# Binding a RelE/ParE toxin: a case study in charged and apolar contacts

## The starting design and how it sits

The target is a type II toxin-antitoxin system RelE/ParE family toxin from a Verrucomicrobiota bacterium; the sequence used may be a single domain of it. Every structure and every effect described here is computed, and none has been measured.

Target sequence: MGLEIRLTKRAEEDLNEIFNYVAQDNPDAAERFAQRLLKRTEILRTFPNAGRTFRKRERIRRLVEGPILILYTVHLQARQVEIRRFWHGARGTPKGDDI

The binder is an antibody Fv, a heavy and a light variable domain.

Starting design: VH: QVQLVQSGAEVKKPGSSVKVSCKASGGTSDNYIFGWVRQAPGQGLEWVGSVNATYDRINYARKFQGRVTITADKSSNIAYMELTSLRFEDTAVYYCARGSRLNDGSVLSQFIYTMDVWGQGTTVTVSS VL: QSALTQPPSASGSPGQSVTISCTGTYNDVGGKNYISWYQQHAGKVPKLMIFEVNKRPSGVPDRFSGSKSGNTASLTVSGLQAEDEADYYCSSGRLLRTDSVFGGGTKLTVL

The predicted pose of the binder on its target:
């Protein structure tokens, strides 16, 4: 039985912002990219530690999909993986306030 | 047993604006996605836009961007669609529909909705 | 100019089966399972008949069925009855899209 994947409100807003940015030029590509980002998270149901440790103290891990960092935390007692951010790498390294 | 009741028919001149309301009653869902679809006489269904009032997420069909504003008041369960700079070809029946998110176990499905309940439609006629 | 292509008309006799097609891209049809079908009688509001390719809402008779193969979704109406005469629209569920998602519609005539 796999873990539940939940997106924070901030992560949903990030996804919407990424979609709208790409959709200005190519709505079909924006749709495909958004689907790819969401599908990328599915491995975490079975392998929650698949992402590299990003911030050990805060227990934040990351996956990479193209230019996007997928920042998440694992909550084993709740049987959940919480997707906290979809962060574009061109913005530099996310800081504590950004996660 | 959700019901959607829309405001009444409107006759407008070219260049003016129209604002259509859609009140939801009944039901127990806290998923407040309202879709707007229009149908010109003798034509098919055309998506105009939608609002997810929970996240204040609004999407417009590209054809209408710049002329349409869609809002929702979560406290009253009323959604609005305003179309400005009206043209003769905007003559249509404007439907609101409630969107329910799917859940097939995948993350992707949580961002897909279907229009399972439809309002009675509001006829907007643009004539000089 | 719809992203989803339907035949403009279809017909059948009472008791027969009729299949209405809806063809699109991999992004809209082949690569996901979020196809819906809406019925609209003349002068009436649309009604959801099929969602998620092949699921029926409560109250929709089981003679309405859906399927998908490749980039084509299909609505099949078996045991055709006079009241099935209506316009039928397919729709693709899209993430965060800003474009129309309906097919052009098919007028089903019961002979």
């Amino acid at each position: 039985m796999g873990l539940e994947i939940r997106l924070t409100k901030r992560a949903e807003e990030d996804l919407n912002e990424i979609f709208n940015y790409v959709a200005q030029d190519n709505p079909d590509a924006a749709e495909r990219f958004a689907q790819r980002l969401l599908k990328r998270t599915e491995i975490l149901r079975t392998f929650p530690n698949a992402g590299r440790t990003f911030r050990k103290r805060e227990r934040i891990r990351r996956l990479v999909e193209g230019p996007i960092l997928i920042l998440y935390t694992v909550h084993l007692q709740a049987r959940q993986v919480e997707i906290r951010r979809f962060w574009h790498g061109a913005r530099g390294t996310p800081k504590g306030d950004d996660i | 047993q959700v019901q959607l009741v829309q405001s009444g028919a409107e006759v407008k001149k070219p260049g003016s604006s129209v604002k259509v309301s859609c009140k939801a009653s009944g039901g127990t869902s806290d998923n407040y996605i309202f879709g707007w679809v229009r149908q010109a006489p003798g034509q098919g269904l055309e998506w105009v836009g939608s609002v997810n009032a929970t996240y204040d997420r609004i999407n417009y069909a590209r054809k209408f961007q710049g002329r349409v504003t869609i809002t929702a008041d979560k406290s009253s369960n009323i959604a609005y669609m305003e179309l400005t700079s009206l043209r003769f070809e905007d003559t249509a029946v404007y439907y609101c529909a409630r969107g329910s998110r799917l859940n097939d176990g995948s993350v992707l499905s949580q961002f897909i909705y279907t229009m399972d309940v439809w309002g009675q439609g509001t006829t907007v006629t643009v004539s000089s | 100019q719809s992203a989803l292509t339907q035949p403009p008309s279809a017909s059948g006799s009472p008791g027969q089966s009729v299949t209405i097609s809806c063809t699109g891209t991999y992004n809209d049809v082949g690569g996901k399972n979020y196809i819906s079908w809406y019925q609209q009688h003349a002068g009436k509001v649309p009604k959801l008949m099929i969602f998620e390719v092949n699921k029926r809402p409560s109250g929709v008779p089981d003679r309405f069925s859906g399927s998908k193969s490749g980039n084509t979704a299909s609505l099949t109406v078996s045991g055709l009855q006079a009241e099935d005469e209506a316009d039928y629209y397919c729709s693709s569920g899209r993430l965060l899209r800003t474009d129309s998602v309906f097919g052009g519609g098919t007028k089903l005539t019961v002979l």

Binder residues carry the prefix H: or L: and are numbered sequentially along each chain; residues without a prefix belong to the target.

In the starting model, the third heavy-chain loop lies over an apolar patch. H:Phe111 packs on Leu7, Glu12, Leu15 and Leu38, H:Val107 on Ile5 and Leu38, and H:Leu108 on Gln35 and Leu38. The third light-chain loop extends this patch, with L:Leu95 against Ala34 and Leu38 and L:Leu96 against Leu15 and Phe19. Charge pairs frame the site: L:Lys32 with Glu31, and L:Arg97 with Asp28. H:Tyr55, in the second heavy-chain loop, rests on Glu12.

## The aromatic contacts and their light-chain neighbor

Our model suggests that H:Tyr55→Ala/H:Asn59→Arg/H:Phe111→Trp severely hinders recognition of the target, so the template stays as it was. H:Tyr55 and H:Phe111 both touch Glu12 in the template, while H:Asn59 makes no lasting contact. The candidate yields no binding arrangement that can be trusted, so its new contacts cannot be read. Losing the tyrosine ring may contribute, but the three changes cannot be separated.

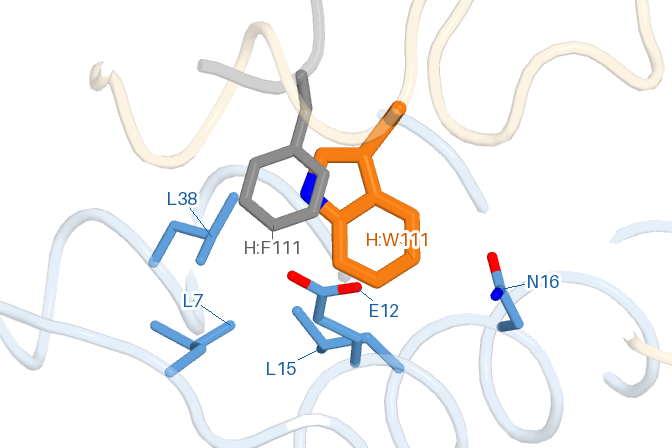
H:Phe111→Trp, with the old side chain in gray, the new one in orange and target residues Leu7, Glu12, Leu15, Asn16 and Leu38 in blue. Throughout, dashed lines are the polar contacts of just the one model drawn; the text counts only contacts that most of the models share.

Taken together, H:Tyr55→Asp/H:Phe111→Tyr/L:Leu96→Val are predicted to disfavor binding strongly, and the template is kept. Again the model finds no dependable placement. An aspartate at H:55 would bring negative charge toward Glu12, a plausible source of repulsion, but the other two changes may matter as much.

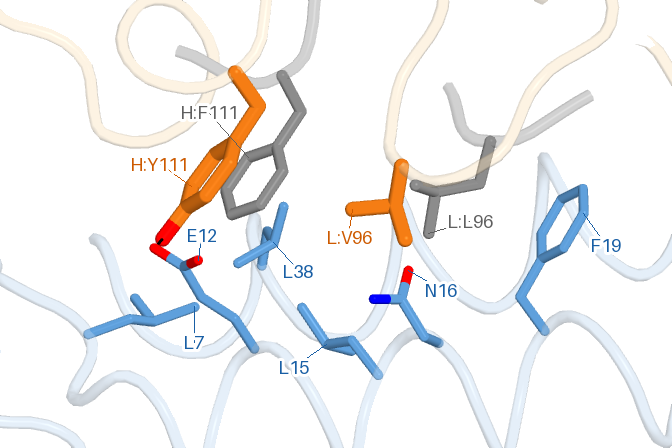
H:Phe111→Tyr and L:Leu96→Val, shown with target residues Leu7, Glu12, Leu15, Asn16, Phe19 and Leu38.

It would seem that L:Leu96→Ile leaves predicted affinity for the target about where it was; the template does not change. Isoleucine packs on Leu15 and Phe19 just as leucine does, probably because the two side chains are similar in size and equally apolar. The model also loses the packing of H:Tyr55 on Glu12, with no clear effect on the outcome.

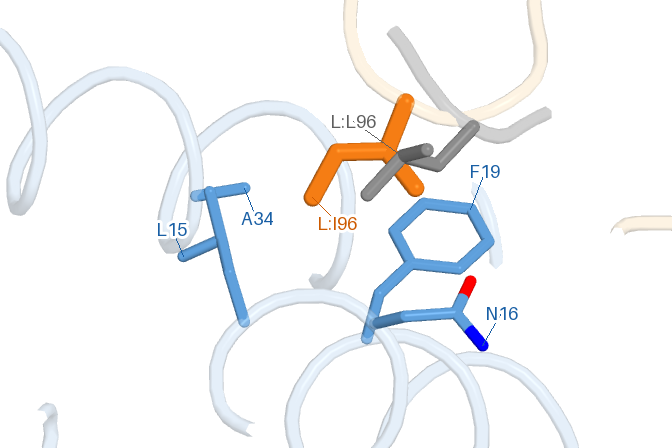
L:Leu96→Ile, shown with target residues Leu15, Asn16, Phe19 and Ala34.

## The first loops of both chains

Our model suggests that H:Asn31→Tyr/L:Val29→Asp enhances recognition of the target, and both changes enter the template. The contacts do not say why. Position H:31 has no steady contact before or after, and L:Asp29 only grazes Gln35. Credit cannot be divided between the two.

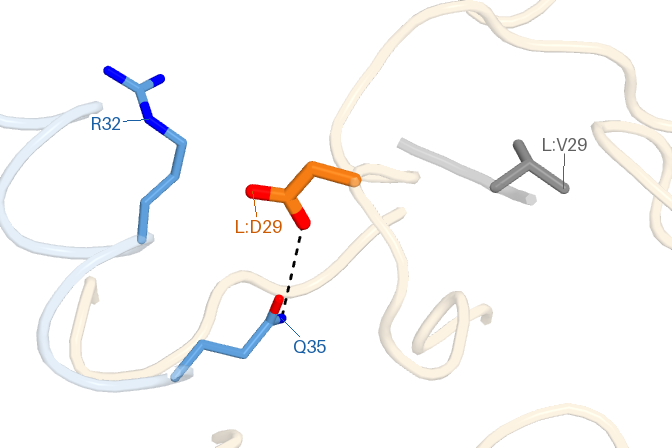
L:Val29→Asp, with the old binder laid onto the new pose, beside target residues Arg32 and Gln35.

## The third heavy-chain loop

Taken together, H:Tyr55→Gly/H:Leu108→Trp are predicted to disfavor binding, and the template stands. H:Tyr55 makes only slight contact with Glu12 here, and glycine makes none. H:Trp108 keeps leucine's packing on Gln35, Leu38 and Lys39 and adds Glu42. The binder also shifts: H:Arg57 gains a hydrogen bond to the backbone of Leu7, while L:Leu95 loses its backbone hydrogen bond to Glu31 and its packing on Ala34. The extra contact from tryptophan may not repay what the shift costs, though the pair leaves each change's share unknown.

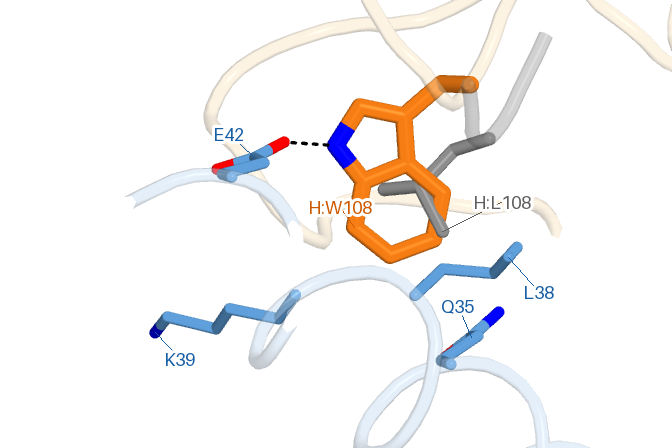
H:Leu108→Trp, shown with target residues Gln35, Leu38, Lys39 and Glu42.

It would seem that H:Phe111→Met leaves predicted affinity for the target lower, and phenylalanine remains in the template. Phenylalanine packs on Leu7, Glu12 and Leu38; methionine holds Glu12 and Leu38 but exchanges Leu7 for Leu15. H:Val107 now reaches Leu7 instead. Since methionine is also apolar, the loss of the aromatic ring is the likelier cause.

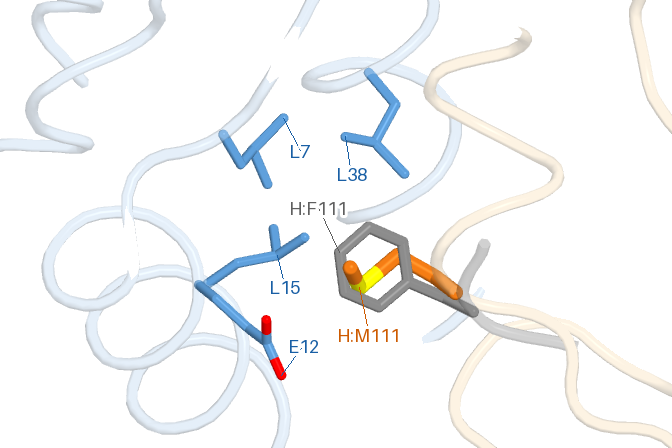
H:Phe111→Met, shown with target residues Leu7, Glu12, Leu15 and Leu38.

Our model suggests that H:Leu108→Glu enhances recognition of the target, and glutamate joins the template. Leucine packs on Gln35, Leu38 and Lys39; glutamate keeps the last two and gives up Gln35. Its negative charge probably suits the neighborhood of positively charged Lys39, although the model shows no distinct salt bridge.

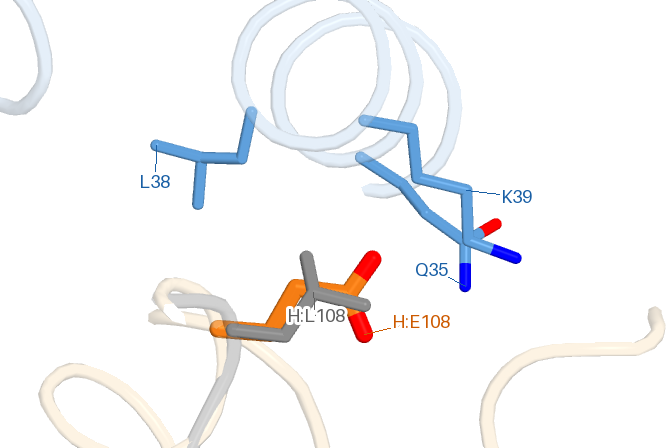
H:Leu108→Glu, shown with target residues Gln35, Leu38 and Lys39.

Taken on its own, H:Gln110→Tyr is predicted to favor binding, and tyrosine is carried forward. Glutamine merely brushes Ile5. Tyrosine packs on Arg6, Leu7 and Glu12, and its side chain hydrogen-bonds to the backbone of Leu7. A ring that also carries a polar hydroxyl probably suits this mixed surface. Nearby, H:Val107 gains Leu7 and L:Leu96 gains Asn16, while H:Glu108 loses Leu38 and L:Leu95 loses its backbone hydrogen bond to Glu31.

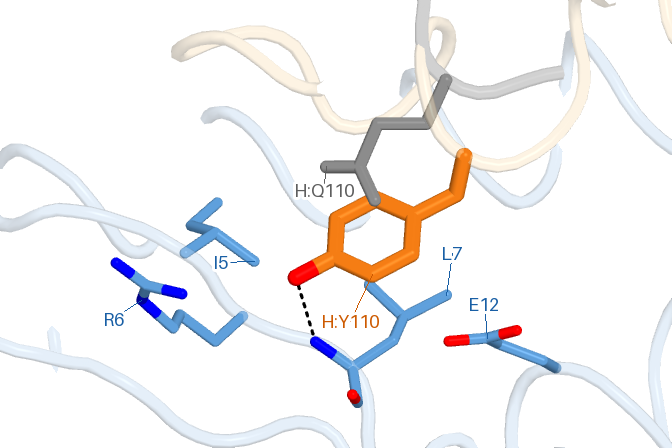
H:Gln110→Tyr, shown with target residues Ile5, Arg6, Leu7 and Glu12.

## The light-chain flank and the heavy-chain tyrosine

It would seem that L:Lys32→Glu/L:Gly93→Gln leaves predicted affinity for the target lower, so neither change is kept. By now L:Lys32 makes only faint contact with Glu31 and Gln35, and glutamate does the same. L:93 touches nothing steadily with either residue. H:Tyr55 gains packing on Glu13. These contacts do not explain the decline.

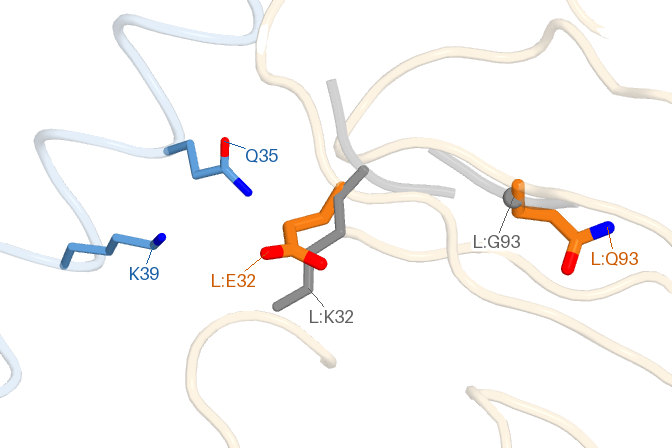
L:Lys32→Glu and L:Gly93→Gln, shown with target residues Gln35 and Lys39.

Our model suggests that L:Gly93→Gln, now without its partner, severely hinders recognition of the target; glycine stays in the template. Glutamine again finds no steady contact, but the pose shifts. H:Tyr55 moves onto Glu12 and loses its backbone hydrogen bond to Asn20, while H:Arg57 loses its hydrogen bonds to Asn16. The greater bulk of glutamine may disturb the loop. Why the single change fares worse than the pair remains unexplained.

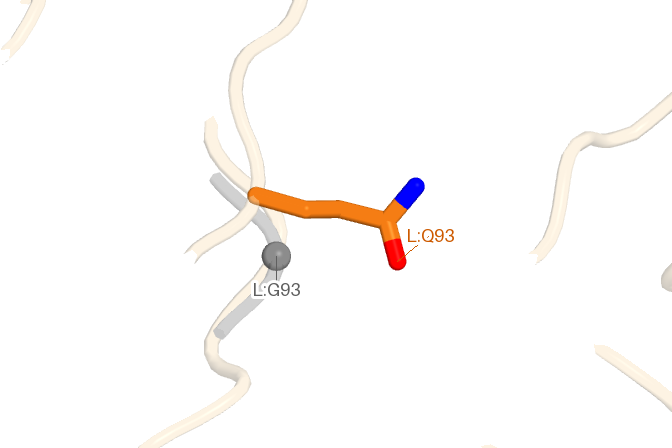
L:Gly93→Gln, where no target residue is close enough to be drawn.

Taken on its own, H:Tyr110→Phe is predicted to disfavor binding, and tyrosine remains. The change removes only a hydroxyl, and the hydrogen bond to the backbone of Leu7 goes with it. Phenylalanine packs on Leu15, Asn16 and Leu38 instead of Arg6, Leu7 and Glu12, and the binder shifts. A new salt bridge between H:Arg62 and Asp28 does not rescue the candidate. The missing polar group is the likely reason.

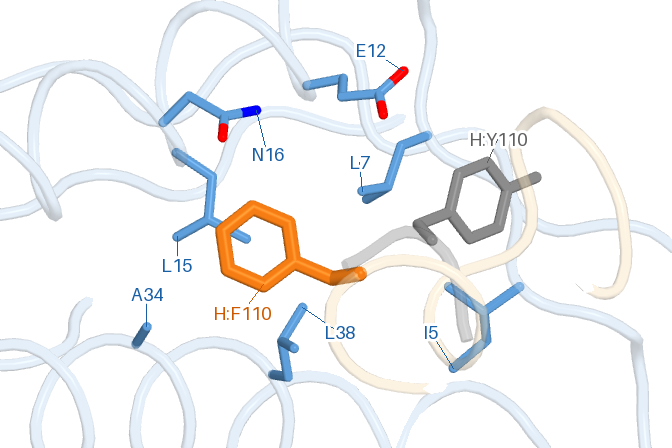
H:Tyr110→Phe, shown with target residues Ile5, Leu7, Glu12, Leu15, Asn16, Ala34 and Leu38.

It would seem that L:Lys32→Glu, tried alone, leaves predicted affinity for the target about where it was, and the template keeps lysine. Reversing the charge beside Glu31 might look costly, but both side chains make only marginal contact there, which probably limits the effect.

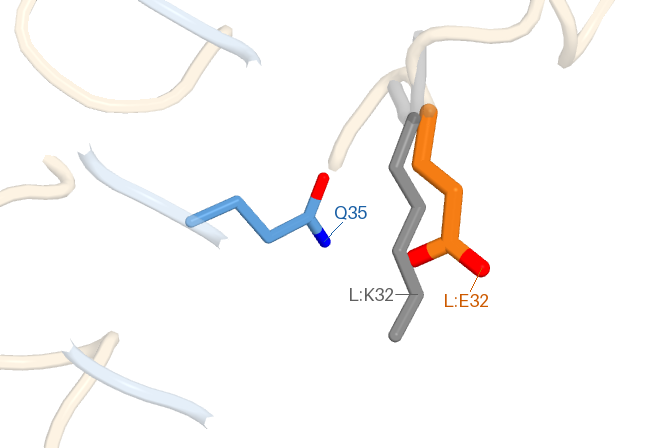
L:Lys32→Glu, shown with target residue Gln35.

Our model suggests that H:Ser29→Leu does not appreciably affect recognition of the target, and serine stays. Neither residue makes a steady contact, which fits the small effect. H:Tyr55 again gains packing on Glu13, so that contact alone is a poor guide to the outcome.

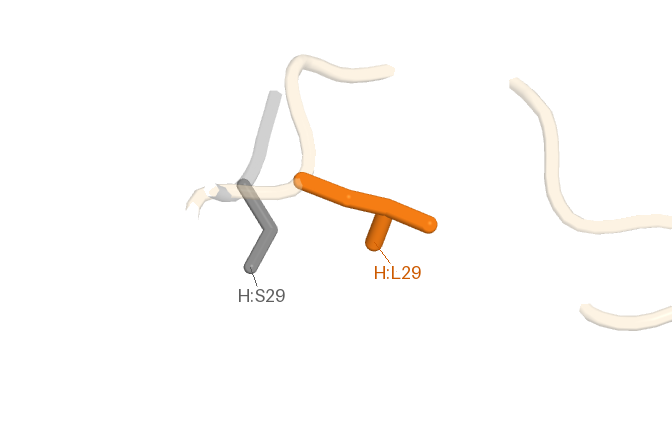
H:Ser29→Leu, where no target residue is close enough to be drawn.

## The charged rim and the apolar floor

Taken on its own, L:Arg94→His is predicted to disfavor binding strongly, and arginine is retained. Arginine packs on Glu31 and forms a salt bridge with it; histidine still packs there but offers only a hydrogen bond. Histidine carries positive charge less reliably than arginine, which probably weakens the pairing. H:Arg57 also loses its hydrogen bond to the backbone of Asn16.

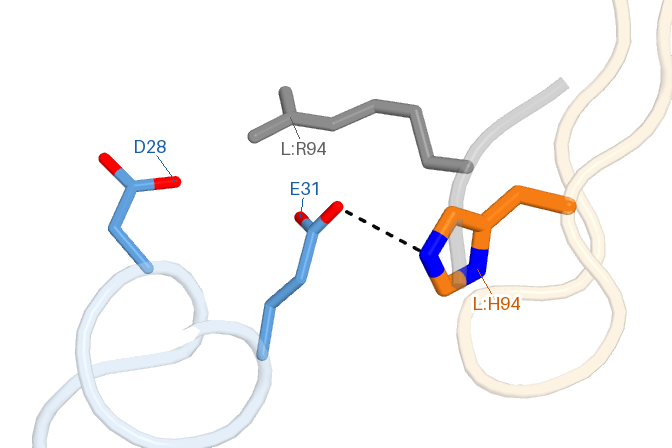
L:Arg94→His, shown with target residues Asp28 and Glu31.

It would seem that H:Arg57→Phe/H:Arg101→Asn/L:Leu95→Arg leaves predicted affinity for the target far lower, and the template is unchanged. In the template, H:Arg57 hydrogen-bonds to Asn16 and Asn20 and packs on Phe19, H:Arg101 pairs with Glu12, and L:Leu95 packs on Ala34, Gln35 and Leu38. No credible pose emerges for the candidate. Two positive charges are lost and one is placed in an apolar contact, but the blame cannot be apportioned.

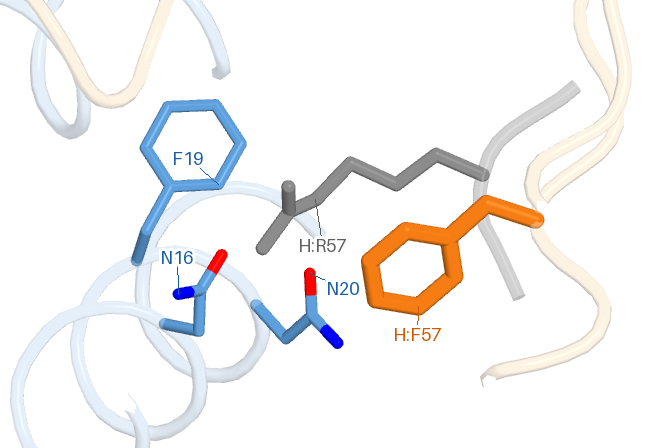
H:Arg57→Phe, with the variant laid onto the earlier design's pose, beside target residues Asn16, Phe19 and Asn20.

Our model suggests that H:Asp104→Lys/H:Gly105→Thr/H:Val107→Pro enhances recognition of the target, and all three changes enter the template. H:Lys104 makes no steady contact, and H:Thr105 grazes Arg45 much as glycine did. H:Pro107 keeps Ile5 and Leu38, trading Leu7 for Glu42. H:Glu108 regains Leu38, and H:Tyr55 reaches Glu13. The contacts do not show which change matters.

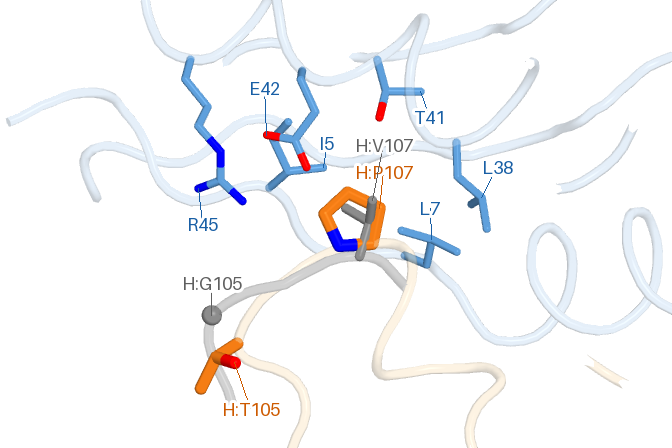
H:Val107→Pro and H:Gly105→Thr, shown with target residues Ile5, Leu7, Leu38, Thr41, Glu42 and Arg45.

Taken on its own, L:Leu95→His is predicted to disfavor binding strongly, and leucine stays. Histidine keeps none of leucine's packing on Ala34, Gln35 and Leu38. Contacts fade elsewhere too: H:Pro107 leaves Glu42, H:Glu108 leaves Leu38 and H:Phe111 leaves Leu7. A more polar side chain is probably a poor replacement on this largely apolar surface.

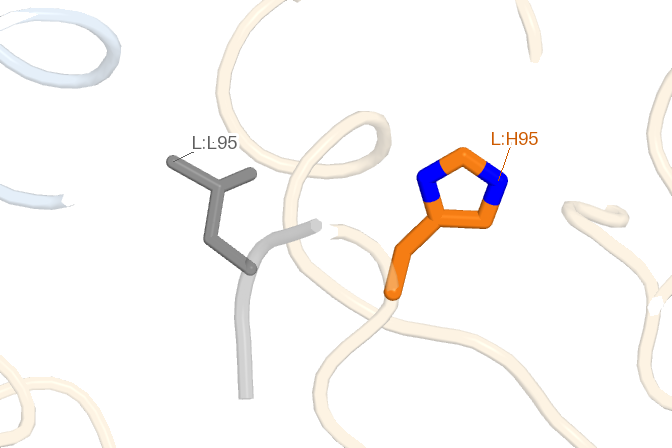
L:Leu95→His, with the old binder laid onto the new pose, where no target residue is close enough to be drawn.

## The finished interface

The best design overall is the last template, the one that took in H:Lys104, H:Thr105 and H:Pro107. It is predicted to bind far better than the starting design.

Final design: VH: QVQLVQSGAEVKKPGSSVKVSCKASGGTSDYYIFGWVRQAPGQGLEWVGSVNATYDRINYARKFQGRVTITADKSSNIAYMELTSLRFEDTAVYYCARGSRLNKTSPESYFIYTMDVWGQGTTVTVSS VL: QSALTQPPSASGSPGQSVTISCTGTYNDDGGKNYISWYQQHAGKVPKLMIFEVNKRPSGVPDRFSGSKSGNTASLTVSGLQAEDEADYYCSSGRLLRTDSVFGGGTKLTVL

Its modelled interface joins the apolar center to a fuller charged rim. L:Asp29 now forms a salt bridge with Arg32, H:Asp30 pairs with Lys9, and L:Arg97 pairs with both Asp28 and Glu31.

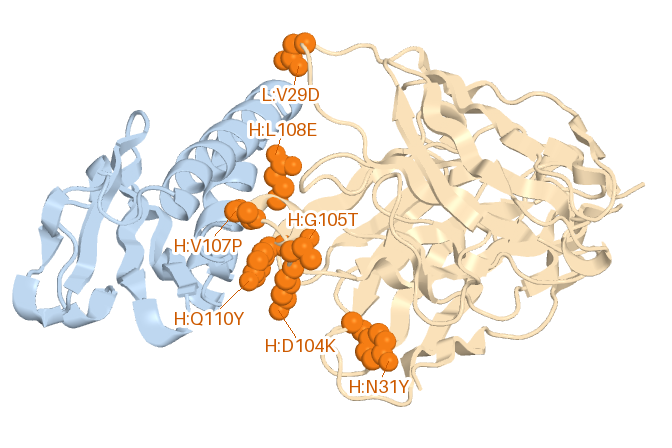
The whole final complex, with the target in pale blue, the binder in pale orange and the side chains that differ from the start as orange spheres.

## What this target wants from a binder

The predictions favor an apolar center. L:95 calls for leucine over Ala34 and Leu38; histidine is strongly disfavored, and arginine appears only in a failed group. L:96 accepts leucine or isoleucine, with valine unresolved. H:111 favors phenylalanine over methionine, while tryptophan and tyrosine were never tested alone.

At H:110, the predictions favor tyrosine over both glutamine and phenylalanine, which points to a need for ring and hydroxyl together beside Leu7. At H:108, glutamate near Lys39 is favored over leucine; tryptophan did poorly, but only alongside the loss of H:Tyr55.

Around this center, the target's acidic residues favor positive side chains. Arginine at L:94, facing Glu31, has the clearest support. H:Arg101 near Glu12 and H:Arg57 near Asn16 and Asn20 look worth keeping on their contacts, though they were changed only together. H:Tyr55 also merits caution, since each of its replacements came with other changes.

Contact is not the whole story. L:93 favors glycine although it touches nothing, whereas L:32 and H:29 tolerate the changes tried. The gains from H:Tyr31 with L:Asp29, and from H:Lys104, H:Thr105 and H:Pro107, belong to those groups and not to any one member. What the predictions most clearly advise against is a polar side chain at L:95, a weakened positive charge at L:94 and added bulk at L:93.